# Exploring a nanobody's interface with a heavy-metal-associated domain

The target is a heavy-metal-associated domain-containing protein from Bacteroidota.

Target sequence: METQTVEVFKTNVKQKRQAKRLLNILSQQFPLCRINFDLEDCDKILRVEGNNIRHEKITALVTGHGYRCDILE

Starting nanobody, numbered sequentially along the chain: QVQLQESGGGLVQPGGSLRLSCAASGDTLFIPKMGWYRQAPGHQRELVAVKRYSSDAEYTESVKGRFTISRDNARKMVYLQMNSLKPEDTAVYYCNARAYIGAVSVDDEYDYWGQGTQVTVSS

Co-folded model of the target and the binder:
């Protein structure tokens, strides 16, 4: 039985348009994952749920598009 | 689907304390917002306290300084420590959780509610 996990990130994404653009990119790279932003949280939360999530790939993609992205533990 | 189970209600004298607990279960690994609402007979359900993942807790004015909300995100628990209880705090207290509706979304959340736990403050 495979276990789903979730990774949670602090970002500096402020606008819904910016978040939607990142979600398009992330969903193409992680098509089997559930991916959500909570921009109402002070940390502008990004969460990614799925199997075998590698948080370094997520931070690299988000930072490569000009945003900060740090794992929250 | 998220299920919420409250506990910790009861009868207490004015000035006393109670601690409410709420456990979230079901198909959810992450809950962006949890909180407590209350409803007294003849009144609409009102916010008591809410907590997102990182943001500071928000409280209705009448409970500030007396009530403290806290979350255990790993266990998907939320708590309400109620101190200096007054007869006016008598109500059914409901746990609330917001969960994401869509698999890929921004701020697209749905509210789930528990069945409620009675808190009665009387001399």
């Amino acid at each position: 039985m495979e276990t789903q996990t979730v990774e949670v990130f602090k970002t500096n994404v402020k606008q819904k348009r910016q978040a939607k653009r990142l979600l398009n990119i992330l969903s193409q790279q992680f098509p089997l994952c559930r991916i959500n932003f909570d921009l109402e949280d002070c940390d502008k939360i990004l969460r990614v749920e799925g199997n075998n999530i590698r948080h370094e790939k997520i931070t690299a993609l988000v930072t490569g598009h000009g945003y900060r992205c740090d794992i929250l533990e | 689907q998220v299920q919420l189970q409250e506990s910790g209600g009861g009868l207490v004298q004015p000035g006393g304390s109670l601690r409410l607990s709420c456990a979230a279960s079901g198909d959810t690994l992450f809950i962006p917002k949890m909180g407590w609402y209350r409803q007294a007979p003849g009144h609409q359900r009102e916010l008591v306290a809410v907590k997102r993942y990182s943001s500071d807790a928000e409280y209705t004015e009448s409970v500030k300084g007396r009530f403290t909300i806290s979350r255990d995100n790993a266990r998907k628990m939320v708590y309400l420590q109620m101190n200096s209880l007054k007869p006016e705090d008598t109500a059914v207290y409901y746990c609330n959780a917001r969960a994401y509706i869509g698999a890929v979304s921004v701020d697209d959340e749905y509210d789930y509610w528990g069945q409620g736990t009675q808190v009665t403050v009387s001399s």

Every structure and every shift in binding described here comes from computation, not measurement.

## 1. T28S, L29A and F30W

The predicted effect of T28S, L29A and F30W, all in CDR1, on binding is favorable. Phe30 rests on the target's Val8 and Arg47, whereas the broader Trp30 covers Asn36, Phe37, Asp38, Ile45 and Arg47. Shortening Leu29 gives up packing on target Gln4, Thr5, Val6 and Glu49, while Ser28 gains a backbone hydrogen bond with target Arg34. The loop seems better seated on the target's strands, though no single change can take the credit. This variant becomes the baseline.

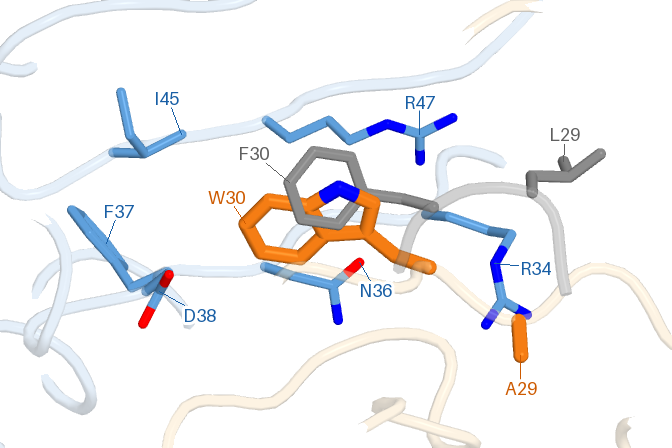
F30W and L29A near target Arg34, Asn36 and Arg47, with the old binder laid onto the new pose, old side chains gray, new ones orange and target residues blue. In every panel, a dashed line is a polar contact in that particular model; the description keeps to bonds found in a majority of the models.

## 2. W30E, A103Y and V104L

With W30E, A103Y and V104L, the binder's predicted affinity falls sharply, and no reliable complex emerges. Glutamate would replace the Trp30 ring with a negative charge near target Asp38. In CDR3, larger side chains would have to fit where Ala103 meets target Arg34 and Val104 meets Leu23 and Ser27. Repulsion or crowding could be responsible, and the baseline stands.

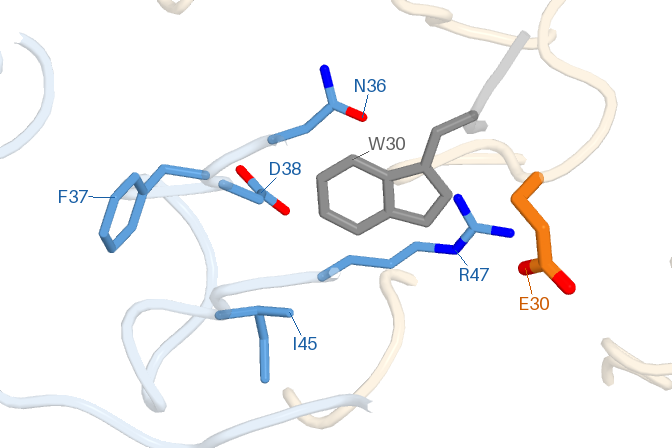
W30E near target Asp38, Ile45 and Arg47, with the variant laid onto the earlier design's pose.

## 3. S54Y, I101W and D107Q

The S54Y, I101W and D107Q variant is predicted to bind far worse, and its placement on the target is uncertain. In the baseline, Ser54 of CDR2 hydrogen-bonds with target Asp41 and Asp43, Ile101 makes a backbone hydrogen bond with Arg34, and Asp107 forms a salt bridge with Lys20. Adding two bulky rings while removing that charge could disturb any of these.

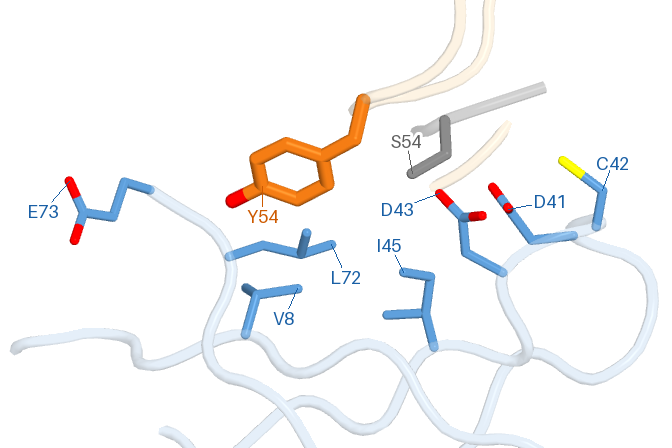
S54Y near target Asp41, Cys42 and Asp43.

## 4. P32K

The calculations indicate that P32K, in CDR1, disfavors complex formation. Lys32 keeps proline's packing on target Asp38 and adds a salt bridge with Glu40. However, Ser28 loses its hydrogen bond with target Arg34, and Trp30 leaves Phe37 and Asp38. The new charge pair apparently does not repay the disturbance to the rest of the loop, so Pro32 stays.

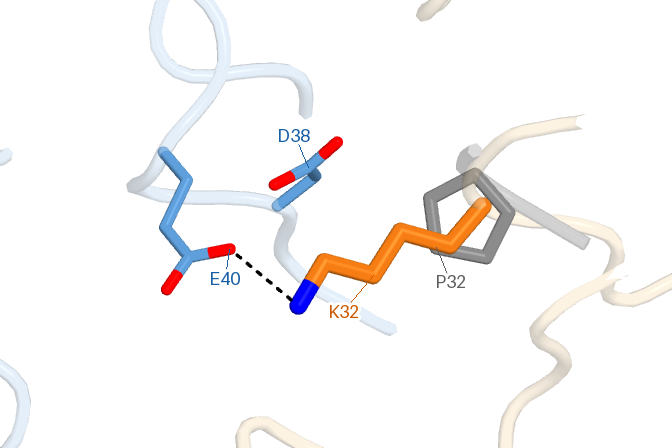
P32K beside target Asp38 and Glu40.

## 5. W30Y, Y53R and S55L

In the W30Y, Y53R and S55L variant, predicted recognition of the target is much poorer than in the baseline, with no dependable pose. Tyr53 of CDR2 normally lies on the target's hydrophobic Val8, Ile45 and Leu72, an unlikely home for arginine. Leucine lacks the hydroxyl that Ser55 offers the backbone of target Cys42, and the ring at position 30 shrinks too. These possible costs cannot be separated.

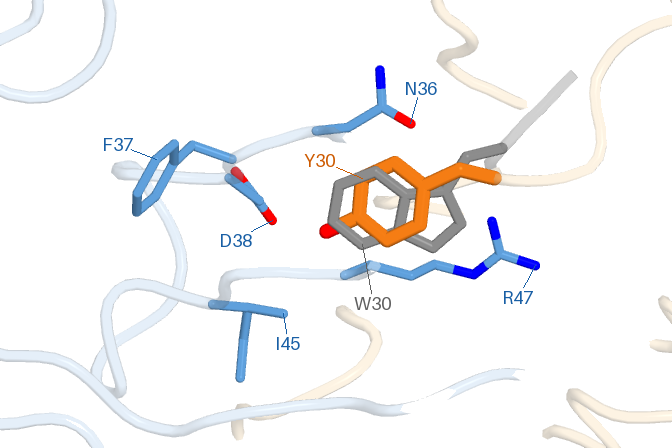
W30Y near target Asn36, Asp38 and Arg47, with the variant laid onto the earlier design's pose.

## 6. W30F, P32Y and S54T

Given W30F, P32Y and S54T, affinity is expected to decrease steeply, and the model cannot place the binder with confidence. Phenylalanine offers less surface than Trp30, and tyrosine needs more room than Pro32 beside target Asp38. Threonine keeps the hydroxyl of Ser54 but adds a methyl near target Asp43. Even chemically modest replacements may be costly in combination.

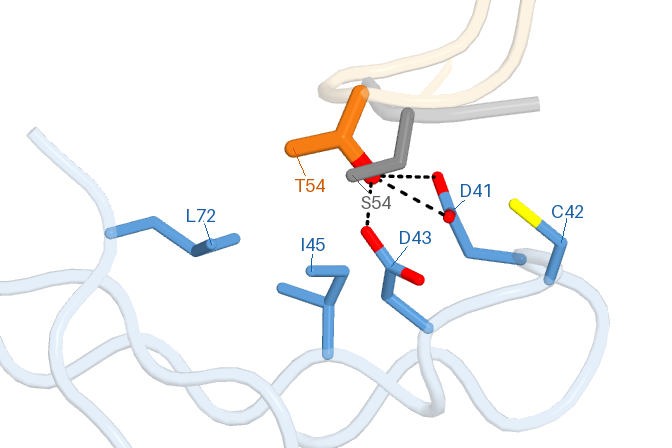
S54T near target Asp41, Cys42 and Asp43.

## 7. S28K

The predicted effect of S28K on binding is roughly neutral. Lys28 retains the backbone hydrogen bond with target Arg34 but loses serine's packing against it. The side chain here seems to matter little, as makes sense for a main-chain interaction. The baseline keeps Ser28.

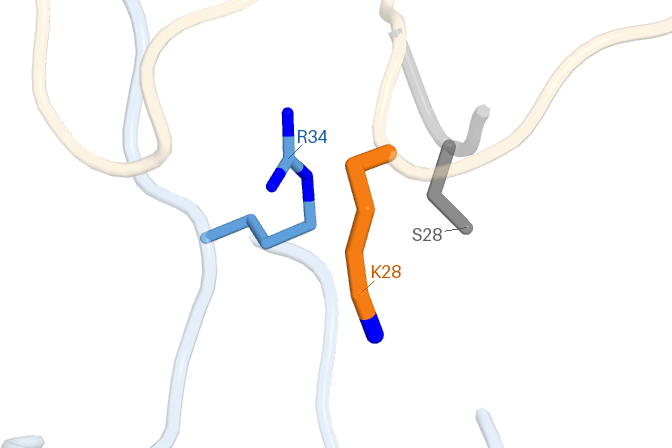
S28K beside target Arg34.

## 8. S55R

With S55R, computed affinity falls a long way. Ser55 packs on target Cys42 and hydrogen-bonds to its backbone, whereas Arg55 finds no lasting partner despite the acidic residues in that loop. The binder shifts: Tyr53 leaves target Leu72 and engages Arg47, and Trp30 loses Ile45. A small side chain seems necessary for CDR2 to sit this close, and Ser55 stays.

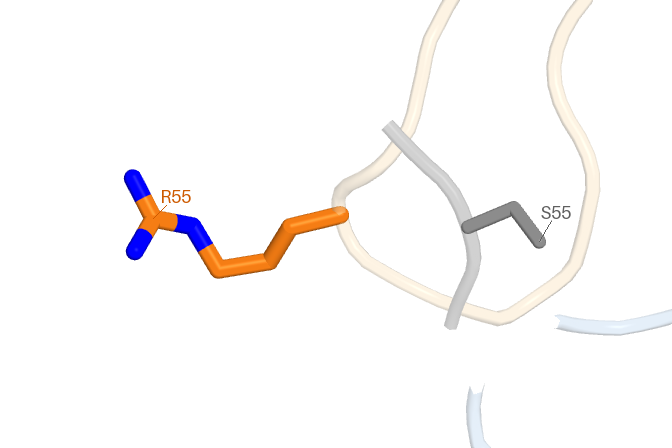
S55R, with the old binder laid onto the new pose and no target residue near enough to draw.

## 9. V106D

The V106D variant is predicted to bind worse. Val106 in CDR3 nestles among the target's Ala19, Lys20, Leu23, Phe37 and Leu39, a largely hydrophobic patch between helix and strand. Asp106 touches only Lys16, and the loop rearranges, losing the backbone hydrogen bonds from Ile101 and Gly102 to target Arg34. The cost of burying a carboxylate likely keeps it out of the patch, so valine is retained.

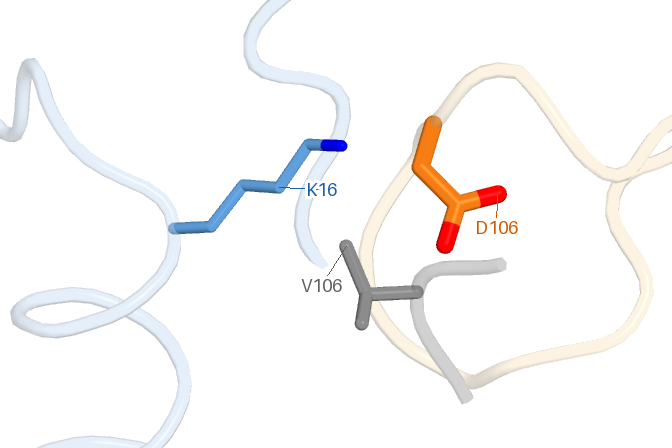
V106D near target Lys16, with the old binder laid onto the new pose.

## 10. S55Q

The calculations indicate that S55Q strongly disfavors complex formation, leaving no trustworthy pose. Glutamine can make hydrogen bonds, but its polar group sits farther out than the serine hydroxyl that reaches target Cys42. Together with the arginine and leucine variants, this suggests that position 55 needs shortness as well as polarity.

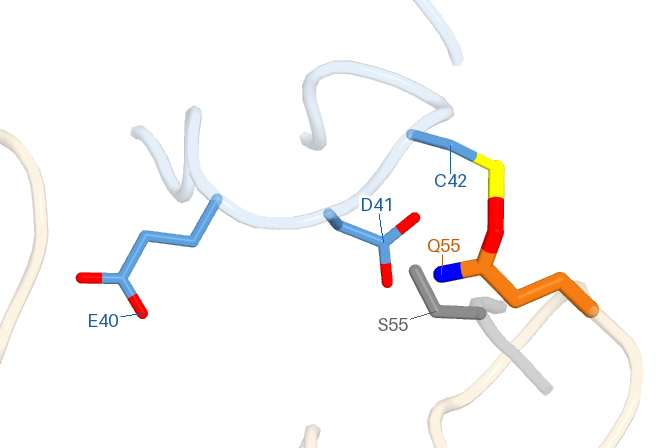
S55Q near target Glu40, Asp41 and Cys42.

## 11. S28N, W30Y and V106I

In the S28N, W30Y and V106I variant, modelled recognition is far poorer than in the baseline. Asn28 lets go of target Arg34. Tyr30 hydrogen-bonds with target Asp38 and packs on Val8, Ile45 and Arg47, but no longer covers Asn36 and Phe37. Ile106 keeps all of valine's partners and also reaches target Lys16. The contacts cast more suspicion on CDR1, although no change is tested alone.

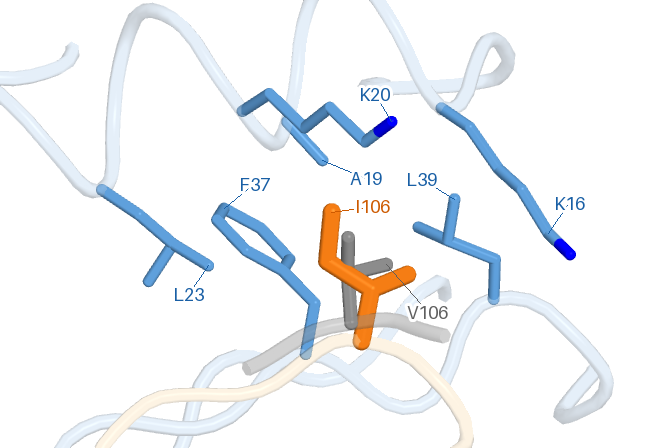
V106I among target Lys16, Ala19, Lys20, Leu23, Phe37 and Leu39.

## 12. A29E, A103W and S105H

Given A29E, A103W and S105H, affinity is expected to decrease greatly. Glu29 loses alanine's faint contact with target Arg34, while Trp103 spreads onto target Leu32 and Cys33. Positions 103 and 105 still pair with the target's backbone at Ile35 and Phe37, but His105 lacks serine's hydrogen bond to Asn36. Ile101 and Gly102 also lose their backbone bonds to this strand, suggesting that extra bulk pries part of CDR3 away.

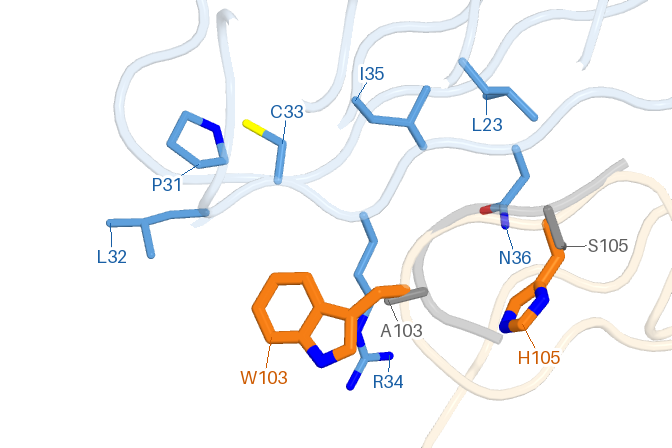
A103W and S105H near target Leu32, Cys33, Arg34, Ile35 and Asn36.

## 13. W30D, I101Q and S105T

The predicted effect of W30D, I101Q and S105T on binding is severely detrimental, and no convincing complex forms. Like glutamate earlier, Asp30 would trade a broad ring for an acid near target Asp38. The other changes alter residues that hydrogen-bond with the target's Arg34 to Phe37 strand, so the cause may be shared. The baseline is still variant 1.

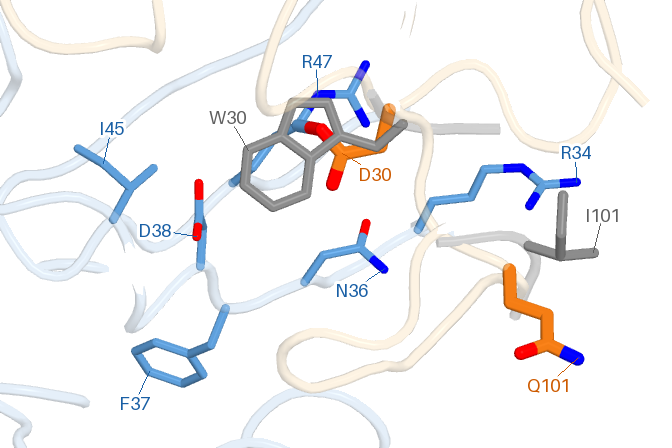
W30D and I101Q near target Arg34, Asn36, Asp38 and Arg47.

## 14. G102Y

With G102Y, in CDR3, predicted affinity rises. Gly102 makes backbone hydrogen bonds with target Arg34 and Asn36. Tyr102 keeps only the one with Asn36, and Ile101 loses its bond with Arg34, so the contacts do not explain the gain. Replacing a flexible glycine might steady the loop, but that is conjecture. This variant becomes the baseline.

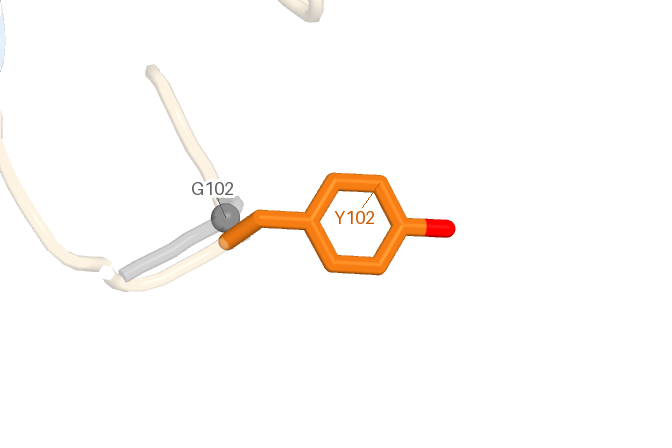
G102Y, with no target residue near enough to draw.

## 15. P32K, D56A and Y102G

The P32K, D56A and Y102G variant is predicted to bind much worse. Lys32 forms salt bridges with target Asp38 and Glu40, but Trp30 slips off Asp38 and Ile45. The restored Gly102 only grazes target Arg34 and lacks the bond with Asn36, while position 56 makes no lasting contact either way. Undoing G102Y while repeating P32K plausibly accounts for much of the drop.

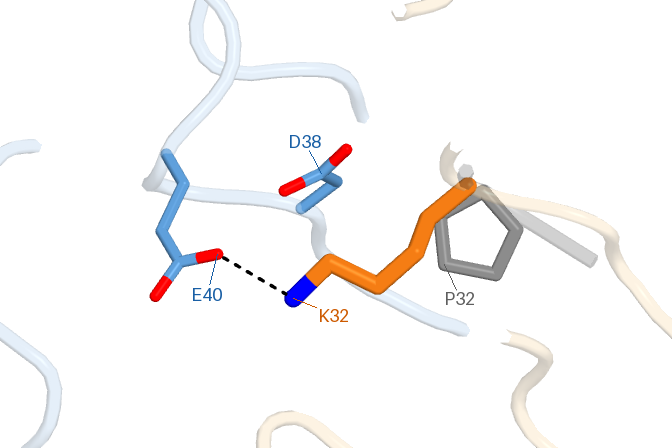
P32K beside target Asp38 and Glu40.

## 16. P32K

The calculations indicate that P32K, now alone on the Tyr102 baseline, disfavors complex formation. Lys32 again packs on target Asp38 and pairs with Glu40. This time the losses fall in CDR3, where Tyr102 and Ser105 give up their hydrogen bonds with target Asn36. Again, the salt bridge seems to come at the expense of contacts elsewhere, and the baseline holds.

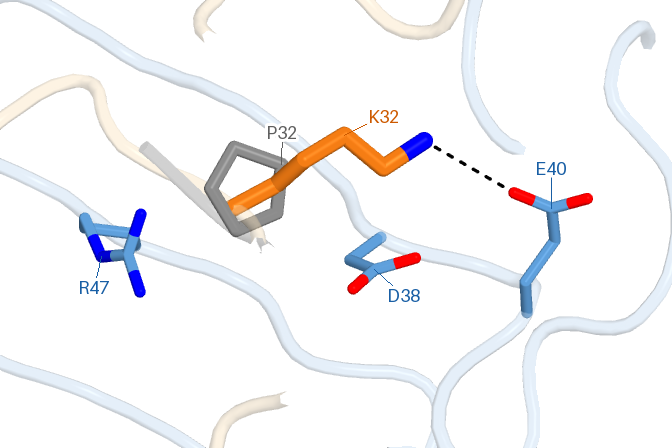
P32K near target Asp38, Glu40 and Arg47.

## 17. Y53S, S54T and A103T

In the Y53S, S54T and A103T variant, predicted recognition is far poorer than in the baseline, and the pose is unresolved. Serine is too small to cover target Val8, Ile45 and Leu72 as Tyr53 does. The threonines add branching where Ser54 meets target Asp43 and Ala103 pairs with the Ile35 backbone. Lost packing and crowding are both plausible causes.

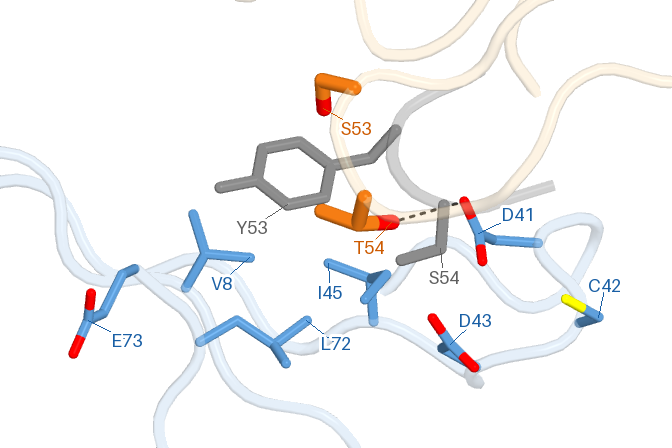
S54T and Y53S near target Val8, Asp41, Asp43, Ile45 and Leu72.

## 18. P32K, R98L and Y100A

Given P32K, R98L and Y100A, affinity is expected to increase. In the baseline, Tyr100 of CDR3 packs on target Asn36 and Phe37 and hydrogen-bonds to the Phe37 backbone. Ala100 only brushes the target, and Lys32 now supplies a hydrogen bond to that backbone while packing on Asp38. Position 98 has no lasting target contact before or after. Ile101 and Tyr102 gain backbone bonds with target Arg34, and Asp107 switches its salt bridge from Lys20 to Lys16.

Since P32K alone is predicted to weaken binding, its companions appear to matter. Removing the tyrosine ring may give lysine room to reach the strand, although a role for R98L cannot be excluded. All three changes are kept.

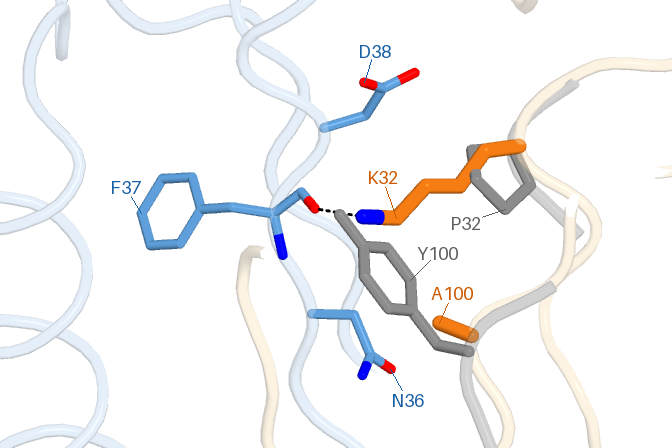
Y100A and P32K near target Asn36, Phe37 and Asp38.

## What this target wants from a binder

Variant 18 is the best design overall. It carries T28S, L29A, F30W, P32K, R98L, Y100A and G102Y, has a confidently modelled interface, and is predicted to bind far better than the starting nanobody.

Final sequence: QVQLQESGGGLVQPGGSLRLSCAASGDSAWIKKMGWYRQAPGHQRELVAVKRYSSDAEYTESVKGRFTISRDNARKMVYLQMNSLKPEDTAVYYCNALAAIYAVSVDDEYDYWGQGTQVTVSS

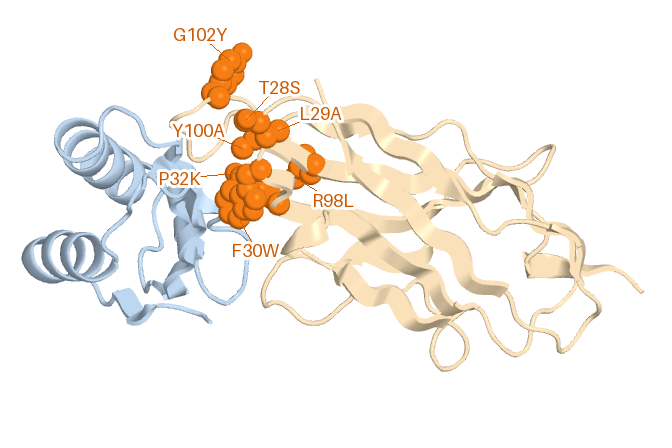
The whole final complex, with the target pale blue, the binder pale orange and side chains that differ from the start shown as orange spheres.

The predictions favor a CDR3 that pairs backbone to backbone with the target's Arg34 to Phe37 strand. Small Ala103 and Ser105 suit this pairing, and tyrosine fares better than glycine at 102. Hydrophobic Val104 and Val106 cover the neighboring patch around target Ala19, Leu23 and Leu39, while acidic Asp107 meets a lysine on the helix.

They also favor aromatic side chains on the target's strands, with Trp30 over Asn36, Ile45 and Arg47, and Tyr53 over Val8, Ile45 and Leu72. The evidence for both comes only from combined changes. At the target's acidic loop, short, polar Ser54 and Ser55 fit closely, and Arg52, which is never varied, pairs with target Asp38. Position 28 accepts serine or lysine, while lysine at 32 is favored only alongside Leu98 and Ala100.

The predictions argue most directly against long side chains at 55 and an acid at 106, and more tentatively against acids at 30 and added bulk at 54, 103 or 105. A new salt bridge is also best avoided if it costs packing or hydrogen bonds along the target's Arg34 to Phe37 strand.